The target was a DUF3168 domain-containing protein from Budvicia aquatica, and the binder was a nanobody.

Target sequence: MIELQVKAELEKLTGLEVYPLSRPDDINECIVYIPISDPAVETGFVRTGLVALRLQVDFYCIDYEEARAHDRAVWNAWKNITHGKIGAKSVQYVTRGGKIERRYSDASPSGIFCISRDFIIYHDEDSE

Starting nanobody: EVQLVESGGGLVQAGGSLRLSCVASGITLEDDNVAWYRQPPGNERDWVATIFKGFTHYADSVKGRFTVSRDNAKNTLYLQMNSLEPEDTATYYCWDDDNDIWGQGTLVTVSS

A model of the two together, with the target as the first chain:
């Protein structure tokens, strides 16, 4: 599954642990990925063989600038993919969506910062 | 005029080192998200390294061999490349994300 390749790539890029769907309790610094949708990409009457995976990526850090740096680094790594790969999976290209920045003060006096970023990953349905 | 100018490319033997420079004019690089990319002959442009504030990130293929840095007084981005391999042969570009400006590139050729 492409999500597992994305998980591994995010771990390599950032050095943070990466979890699906939700942040584990007691973990203040990590990445969470959330698959939102994966519709087939069609143009008129023609199937393209592409799937548009919308993936929300949450960067949790106690240092706000570090969270911003991770978000930027992931985009830098993916912005120029054209008929390339993420891990072992073929990827046609990636677009970057909007972001939401939040601070959760309950966990500590300084709080925990989260940057949530949407990426849309266009990949072949037959990709490994 | 706003521009980025790379320099320091050339021919080097495998195992050797080069230091690339990217000098900015018309903009200030301090606090910008700036990066190095490379385009191997006949291939797509690949990300190499990023610096944002004091944080650096590296492509897996260059970790431990390349170091990105910035000299704010000289408004210059650097890429120190050590233990060069033939697969590092490419045109190297610097990029400022905040201004969406690319340099013209500098060619690095690593011979075996």
């Amino acid at each position: 599954m492409i999500e597992l390749q994305v998980k591994a790539e995010l771990e390599k890029l950032t050095g943070l642990e990466v979890y699906p769907l939700s942040r584990p309790d007691d973990i203040n610094e990590c990445i969470v990925y959330i698959p939102i949708s994966d519709p087939a990409v069609e143009t008129g009457f023609v199937r393209t063989g592409l799937v548009a995976l919308r993936l929300q990526v949450d960067f949790y850090c106690i240092d706000y600038e570090e969270a911003r740096a991770h978000d930027r680094a992931v985009w830098n790594a993916w912005k120029n993919i054209t008929h390339g790969k993420i891990g072992a999976k073929s990827v046609q290209y990636v677009t970057r969506g909007g972001k939401i920045e939040r601070r959760y003060s309950d966990a500590s006096p300084s709080g925990i910062f989260c940057i949530s970023r949407d990426f849309i990953i266009y990949h072949d349905e037959d990709s490994e | 005029e706003v521009q980025l100018v790379e320099s320091g490319g050339g021919l080097v033997q495998a195992g050797g080192s080069l230091r690339l420079s990217c000098v900015a004019s018309g903009i200030t690089l301090e606090d910008d998200n700036v990066a190095w990319y490379r385009q191997p002959p006949g291939n797509e442009r690949d990300w190499v390294a990023t610096i944002f504030k004091g944080f650096t990130h590296y492509a897996d293929s260059v970790k431990g061999r390349f170091t990105v840095s910035r000299d704010n007084a000289k408004n210059t981005l650097y890429l120190q490349m050590n233990s060069l391999e033939p697969e590092d042969t490419a045109t190297y570009y610097c990029w400022d994300d905040d201004n969406d400006i690319w340099g013209q590139g500098t060619l690095v050729t690593v011979s075996s």

Residues are numbered sequentially along each chain, without an antibody numbering scheme. All structures and binding outcomes were computed, and none was measured.

The site lay mainly along a target helix running from Glu65 through Ala69, Arg72 and Asn76 to Lys79, with Lys12 and Leu13 on a neighboring helix. The nanobody's CDR2 covered the Glu65 end, its CDR1 and CDR3 converged on Arg72, and its framework residues Tyr37 and Trp47 lay near Asn76. Each design was made from the best one so far, called the template, and compared with it.

## Design 1: Phe52→Lys/His57→Asp

The Phe52→Lys/His57→Asp variant was predicted to bind far more weakly than the template. In CDR2, Phe52 had rested against the target's Arg68, Ala69 and Arg72, while His57 had covered Ala69 and Ala73 and hydrogen-bonded to His70. No reliable complex was obtained. Charges are plausibly poor replacements for rings over alanines, especially a lysine between two arginines, but the mutations could not be judged separately.

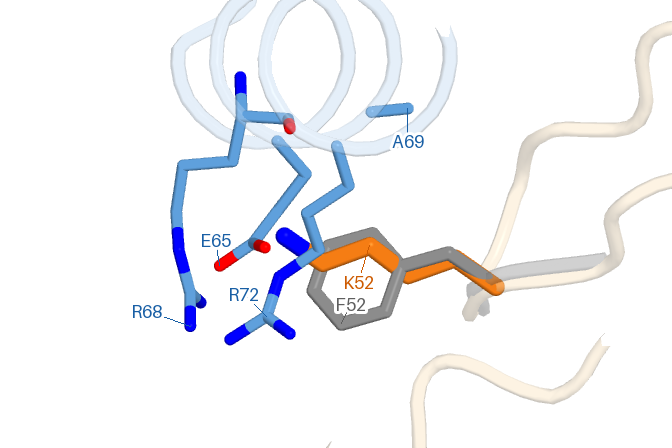
Phe52→Lys overlaid on the template's pose near Glu65, Arg68, Ala69 and Arg72, with the old side chain gray, the new one orange and target residues blue. Each close-up shows one of several predicted models, with close polar atoms joined by dashes; some don't hold up in repeat predictions, and the text doesn't count them.

## Design 2: Thr50→Glu/Phe52→Trp

With Thr50→Glu/Phe52→Trp, the nanobody was predicted to rank far below the template. Thr50 in CDR2 had hydrogen-bonded to the target's Asn76, and the variant's placement was uncertain. A buried carboxylate at 50 or an oversized ring at 52 could have been responsible.

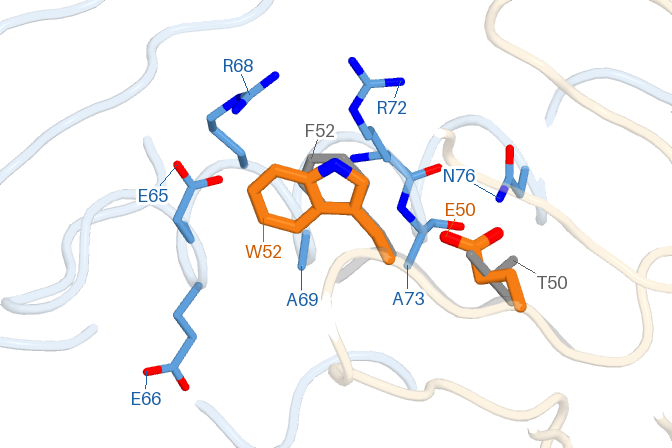
Thr50→Glu/Phe52→Trp overlaid on the template's pose near target Arg68, Ala69, Arg72 and Asn76.

## Design 3: Phe55→Asn/Asp98→Tyr

Phe55→Asn/Asp98→Tyr greatly loosened the predicted hold on the target. Phe55 in CDR2 had lain across the target's Glu65, Glu66 and Ala69, and Asp98 in CDR3 had formed a salt bridge with Arg72. The design gave up both a broad nonpolar face and a complementary charge, and it found no dependable binding position.

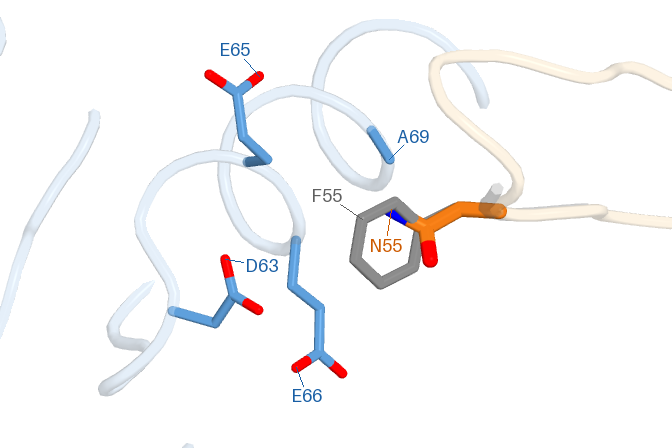
Phe55→Asn overlaid on the template's pose near target Asp63, Glu65, Glu66 and Ala69.

## Design 4: Tyr58→Phe/Trp95→Phe

The nanobody bearing Tyr58→Phe/Trp95→Phe was predicted to engage the target more tightly than the template did. Tyr58 in CDR2 had only grazed the target's Leu13, and Phe58 made no consistent contact. In CDR3, Phe95 leaned on the target's Lys79 as tryptophan had, while Asp97 lost its salt bridge to Arg72. These contacts did not explain the gain. Both mutations were carried forward.

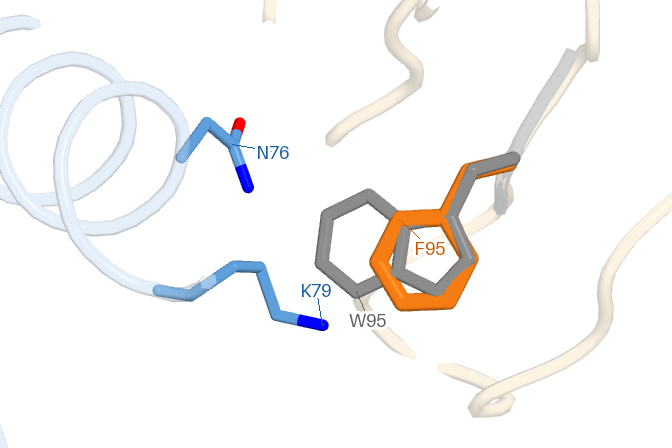
Trp95→Phe beside target Asn76 and Lys79.

## Design 5: Phe52→Thr

Computationally, the nanobody carrying Phe52→Thr bound much less favorably than the template. No reliable pose emerged, and this time a single mutation was responsible. A short, branched threonine probably could not replace the ring that had covered the target's Ala69 and the hydrocarbon stems of Arg68 and Arg72.

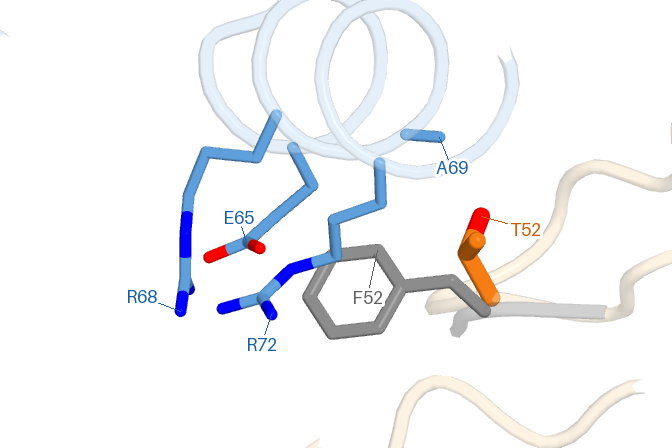
Phe52→Thr overlaid on the template's pose near target Glu65, Arg68, Ala69 and Arg72.

## Design 6: Phe55→Tyr/Phe95→Lys

For Phe55→Tyr/Phe95→Lys, binding was expected to be far weaker than the template's. Tyr55 gained a hydrogen bond to the target's Asp63 and kept Glu66 and Ala69, but no longer packed against Glu65. Lys95 put a positive charge beside the target's Lys79, where a ring had been. The nanobody's Tyr37 also shifted, hydrogen-bonding to Lys79 instead of the Asn76 backbone and leaving Asn80. Repulsion between the lysines was a plausible cause, although Tyr55 may have contributed.

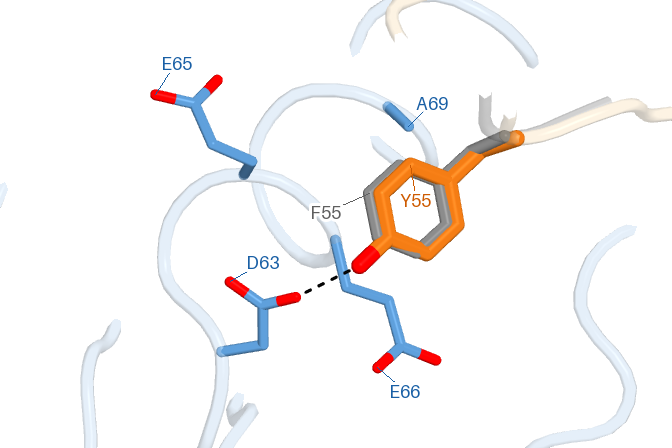
Phe55→Tyr beside target Asp63, Glu65, Glu66 and Ala69.

## Design 7: Phe55→Arg

The Phe55→Arg variant was predicted to bind far more weakly than the template. Arginine might seem a natural partner for the target's Glu65 and Glu66, yet no credible complex formed in the model. Phenylalanine had packed against both and against Ala69, which suggested that flat, nonpolar coverage mattered more here than an opposite charge.

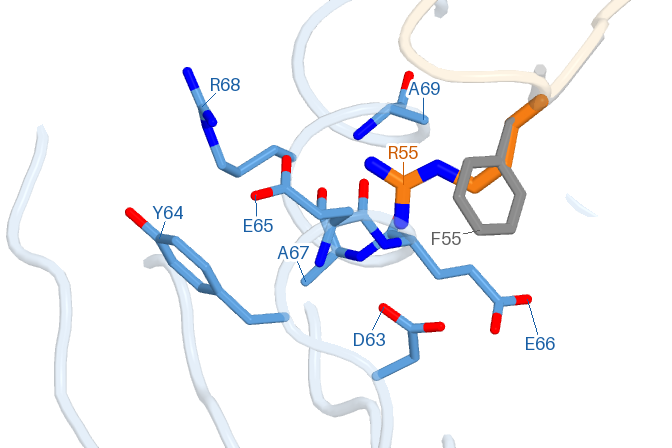
Phe55→Arg overlaid on the template's pose near target Asp63, Glu65, Glu66 and Ala69.

## Design 8: His57→Tyr

With His57→Tyr, the nanobody was predicted to rank above the template. Tyrosine preserved histidine's contacts with the target's Ala69, His70 and Ala73, including the hydrogen bond to His70. It also reached Leu13 and added a hydrogen bond to the His70 backbone. Spanning both helices with one longer aromatic side chain probably accounted for the gain, even though the nanobody's Asp60 now lay near the like-charged Glu9 of the target. Tyr57 joined the template.

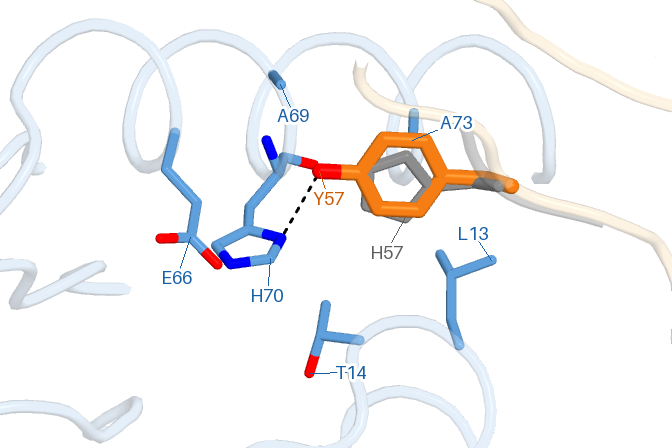
His57→Tyr beside target Leu13, Ala69, His70 and Ala73.

## Design 9: Asn33→Met/Asp98→Ile

Asn33→Met/Asp98→Ile left the predicted grip much looser. Asn33 in CDR1 had touched the target's Arg72 and hydrogen-bonded to Asn76, while Asp98 had paired with Arg72. The variant could not be placed with confidence. Crowding by methionine, loss of the salt bridge, or both could explain the result.

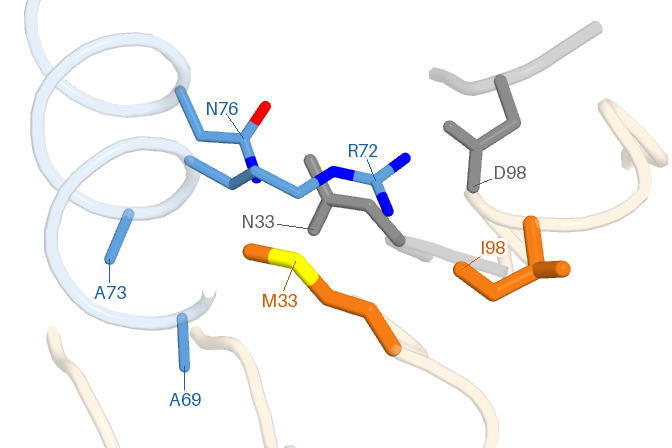
Asn33→Met/Asp98→Ile with target Ala69, Arg72, Ala73 and Asn76.

## Design 10: Asn33→Lys/Tyr57→Asn

The nanobody bearing Asn33→Lys/Tyr57→Asn was predicted to engage the target far less tightly than the template did, and its pose was unresolved. Lys33 would bring a long, positive side chain toward the target's Arg72, and Asn57 was probably too short to reach from His70 to Leu13. Neither effect was isolated.

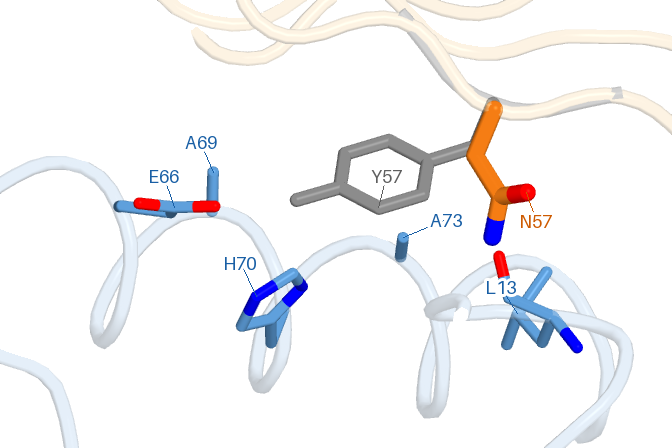
Tyr57→Asn overlaid on the template's pose near target Leu13, Ala69, His70 and Ala73.

## Design 11: Asn33→Gly/Phe95→Trp

Computationally, the nanobody carrying Asn33→Gly/Phe95→Trp bound more favorably than the template. Gly33 only brushed the target's Arg72 and gave up the hydrogen bond to Asn76, while the restored Trp95 still lay against Lys79. The nanobody's Asp97 regained its salt bridge to Arg72 and now hydrogen-bonded to Asn76, although Thr50 lost contact with Ala73. Removing the side chain at 33 may have made room for Asp97, but the larger ring at 95 could also have helped position CDR3. Both mutations were kept.

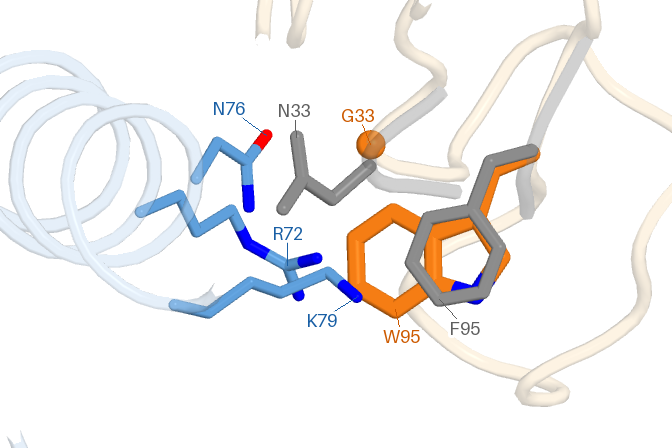
Asn33→Gly/Phe95→Trp beside target Arg72, Asn76 and Lys79.

## Design 12: Gly33→Asn/Tyr57→His

For Gly33→Asn/Tyr57→His, binding was expected to be far weaker than the template's. Both positions returned to their starting residues. Asn33 again pressed on the target's Arg72, and His57 fell short of Leu13 and the His70 backbone. The nanobody also lost the Asp97 hydrogen bond to Asn76 and an Asp60 salt bridge to Lys12, although Asp60 no longer sat close to Glu9. The result supported Gly33 and Tyr57 as a pair, without dividing the credit.

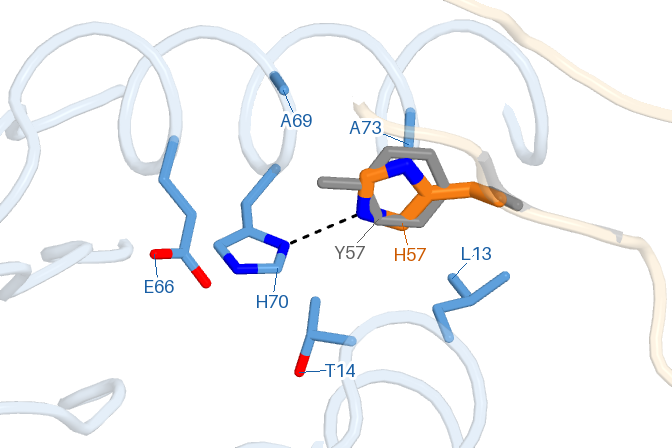
Tyr57→His beside target Leu13, Ala69, His70 and Ala73.

## Design 13: Gly33→Trp

The Gly33→Trp variant was predicted to bind far more weakly than the template, with no trustworthy pose. The largest side chain probably could not fit where the nanobody's Asp97 met the target's Arg72 and Asn76. This single mutation strengthened the inference that position 33 had little room.

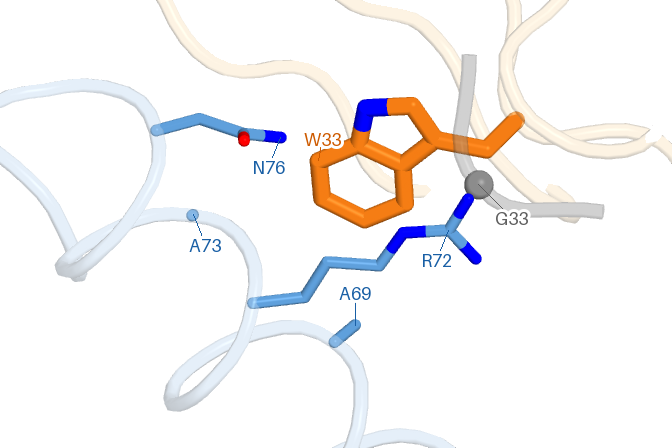
Gly33→Trp with target Ala69, Arg72, Ala73 and Asn76.

## Design 14: Thr50→Ala

With Thr50→Ala, the nanobody was predicted to rank far below the template. Threonine had both packed against and hydrogen-bonded to the target's Asn76, whereas alanine made no lasting contact. Nearby, the nanobody's Asp97 lost Asn76, Phe52 traded Arg68 for Ala73, and Tyr37 left Lys79. New hydrogen bonds from Tyr37 to Asn76 and from Tyr57 to the Ala69 backbone did not compensate. Shortening this central residue apparently unsettled its neighbors.

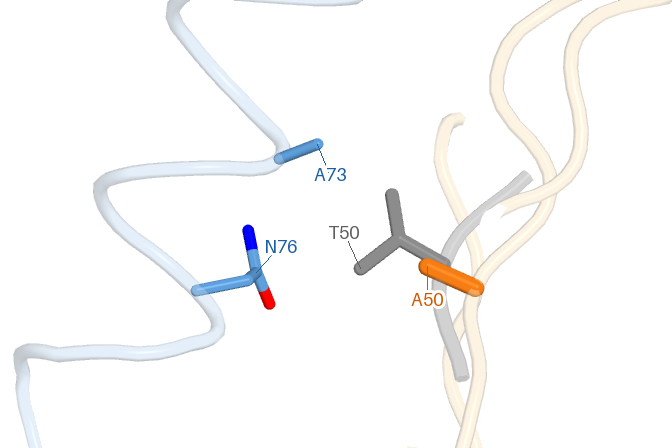
Thr50→Ala beside target Ala73 and Asn76.

## Design 15: Lys53→Asn/Tyr57→Ile

Lys53→Asn/Tyr57→Ile greatly weakened the predicted hold on the target. Lys53 in CDR2 had rested against the target's Glu65, and the variant had no well-defined pose. Isoleucine, though hydrophobic, lacked tyrosine's reach and could not reproduce its side-chain hydrogen bonding at His70. Losing the lysine may have added to the cost.

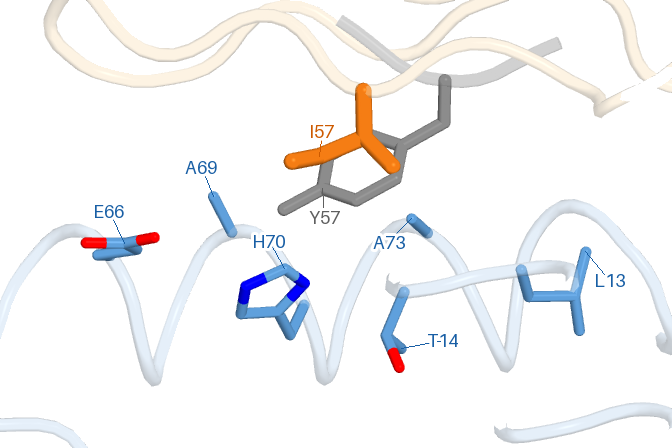
Tyr57→Ile with target Leu13, Ala69, His70 and Ala73.

## Design 16: Phe52→Tyr/Asp97→Glu

The nanobody bearing Phe52→Tyr/Asp97→Glu was predicted to engage the target about as tightly as the template did. Tyr52 retained the ring's packing and added hydrogen bonds to the target's Glu65 and Arg68. Glu97 kept Arg72 and Asn76 and gained a salt bridge to the target's Arg96, while the backbone of framework Arg45 hydrogen-bonded to Asn80. The extra polar contacts brought no clear benefit, perhaps because they replaced interactions with water. The template was unchanged.

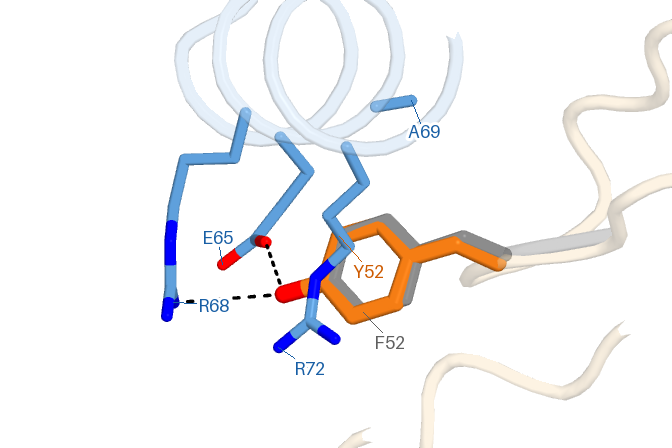
Phe52→Tyr beside target Glu65, Arg68, Ala69 and Arg72.

## Design 17: Phe52→Gln/Asp97→Ser

Computationally, the nanobody carrying Phe52→Gln/Asp97→Ser bound much less favorably than the template, and no convincing pose was found. Unlike the preceding design, this one removed both the ring and the negative charge that had met the target's Arg72. Neutral polar groups apparently could not stand in for the pair.

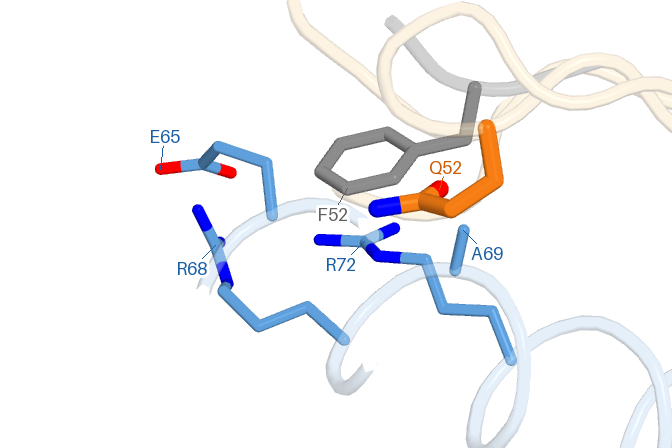
Phe52→Gln overlaid on the template's pose near target Glu65, Arg68, Ala69 and Arg72.

## Design 18: Thr50→Leu/Phe52→Tyr

For Thr50→Leu/Phe52→Tyr, binding was expected to be on par with the template's. Leu50 gave up the target's Asn76 and packed against Arg72 and Ala73, while Tyr52 again hydrogen-bonded to Glu65 and Arg68. The nanobody's Asp97 lost Asn76, Tyr37 exchanged its Asn76 backbone bond and Asn80 contact for hydrogen bonds to Asn76 and Lys79, and the Arg45 backbone reached Asn80. Set beside Ala50, this suggested that filling the space could substitute for threonine's hydrogen bond, at least alongside Tyr52. The template was retained.

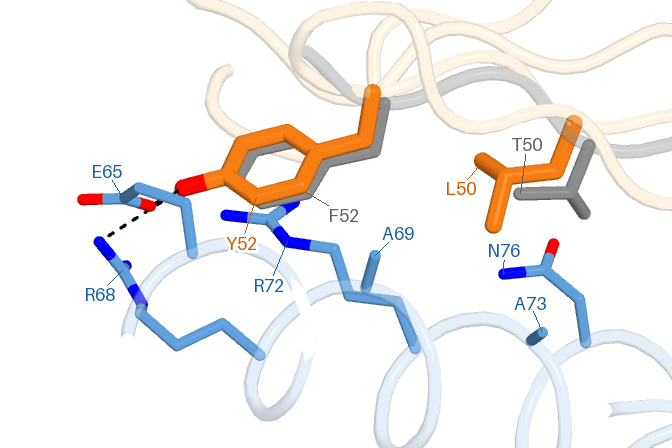
Thr50→Leu/Phe52→Tyr beside target Glu65, Arg68, Arg72, Ala73 and Asn76.

## What the predictions favored

Design 11 was the best overall. It differed from the start by Asn33→Gly/His57→Tyr/Tyr58→Phe, had a confidently modelled interface, and was predicted to bind far better.

Final nanobody: EVQLVESGGGLVQAGGSLRLSCVASGITLEDDGVAWYRQPPGNERDWVATIFKGFTYFADSVKGRFTVSRDNAKNTLYLQMNSLEPEDTATYYCWDDDNDIWGQGTLVTVSS

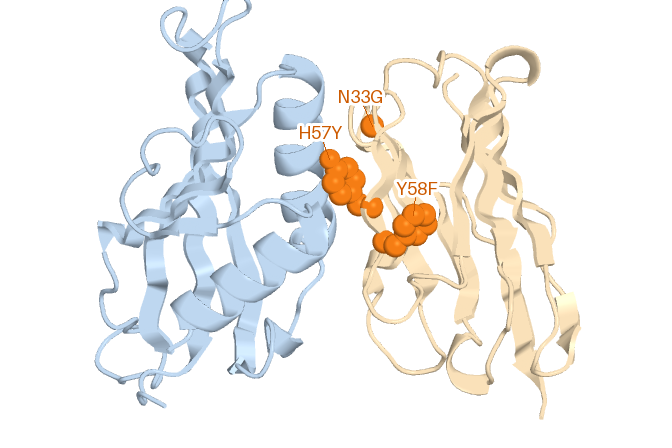
The final complex, with the target pale blue, the nanobody pale orange and the side chains that differ from the start shown as orange spheres.

The predictions favored aromatic CDR2 residues laid over the target's Ala69 and Ala73: phenylalanine or tyrosine at 52, phenylalanine at 55, and tyrosine at 57 to link His70 with Leu13. Around the target's Arg72, they favored acidic residues at 97 and 98, with glycine leaving space at 33. Position 50 appeared to need enough bulk to touch the helix, from threonine or, together with Tyr52, leucine. An aromatic ring at 95 suited the target's Lys79. Framework residues Tyr37, Trp47, Asp60 and Lys63 completed the interface but were never varied, and the role of Phe58 remained unexplained.

The clearest changes to avoid, each predicted to be costly on its own, were threonine at 52, arginine at 55, tryptophan at 33 and alanine at 50. Paired mutations also argued against placing lysine near the target's Arg72 or Lys79, and against removing the CDR3 acids. Across the site, the predictions favored close coverage of the helix, and additional hydrogen bonds did not reliably improve on it.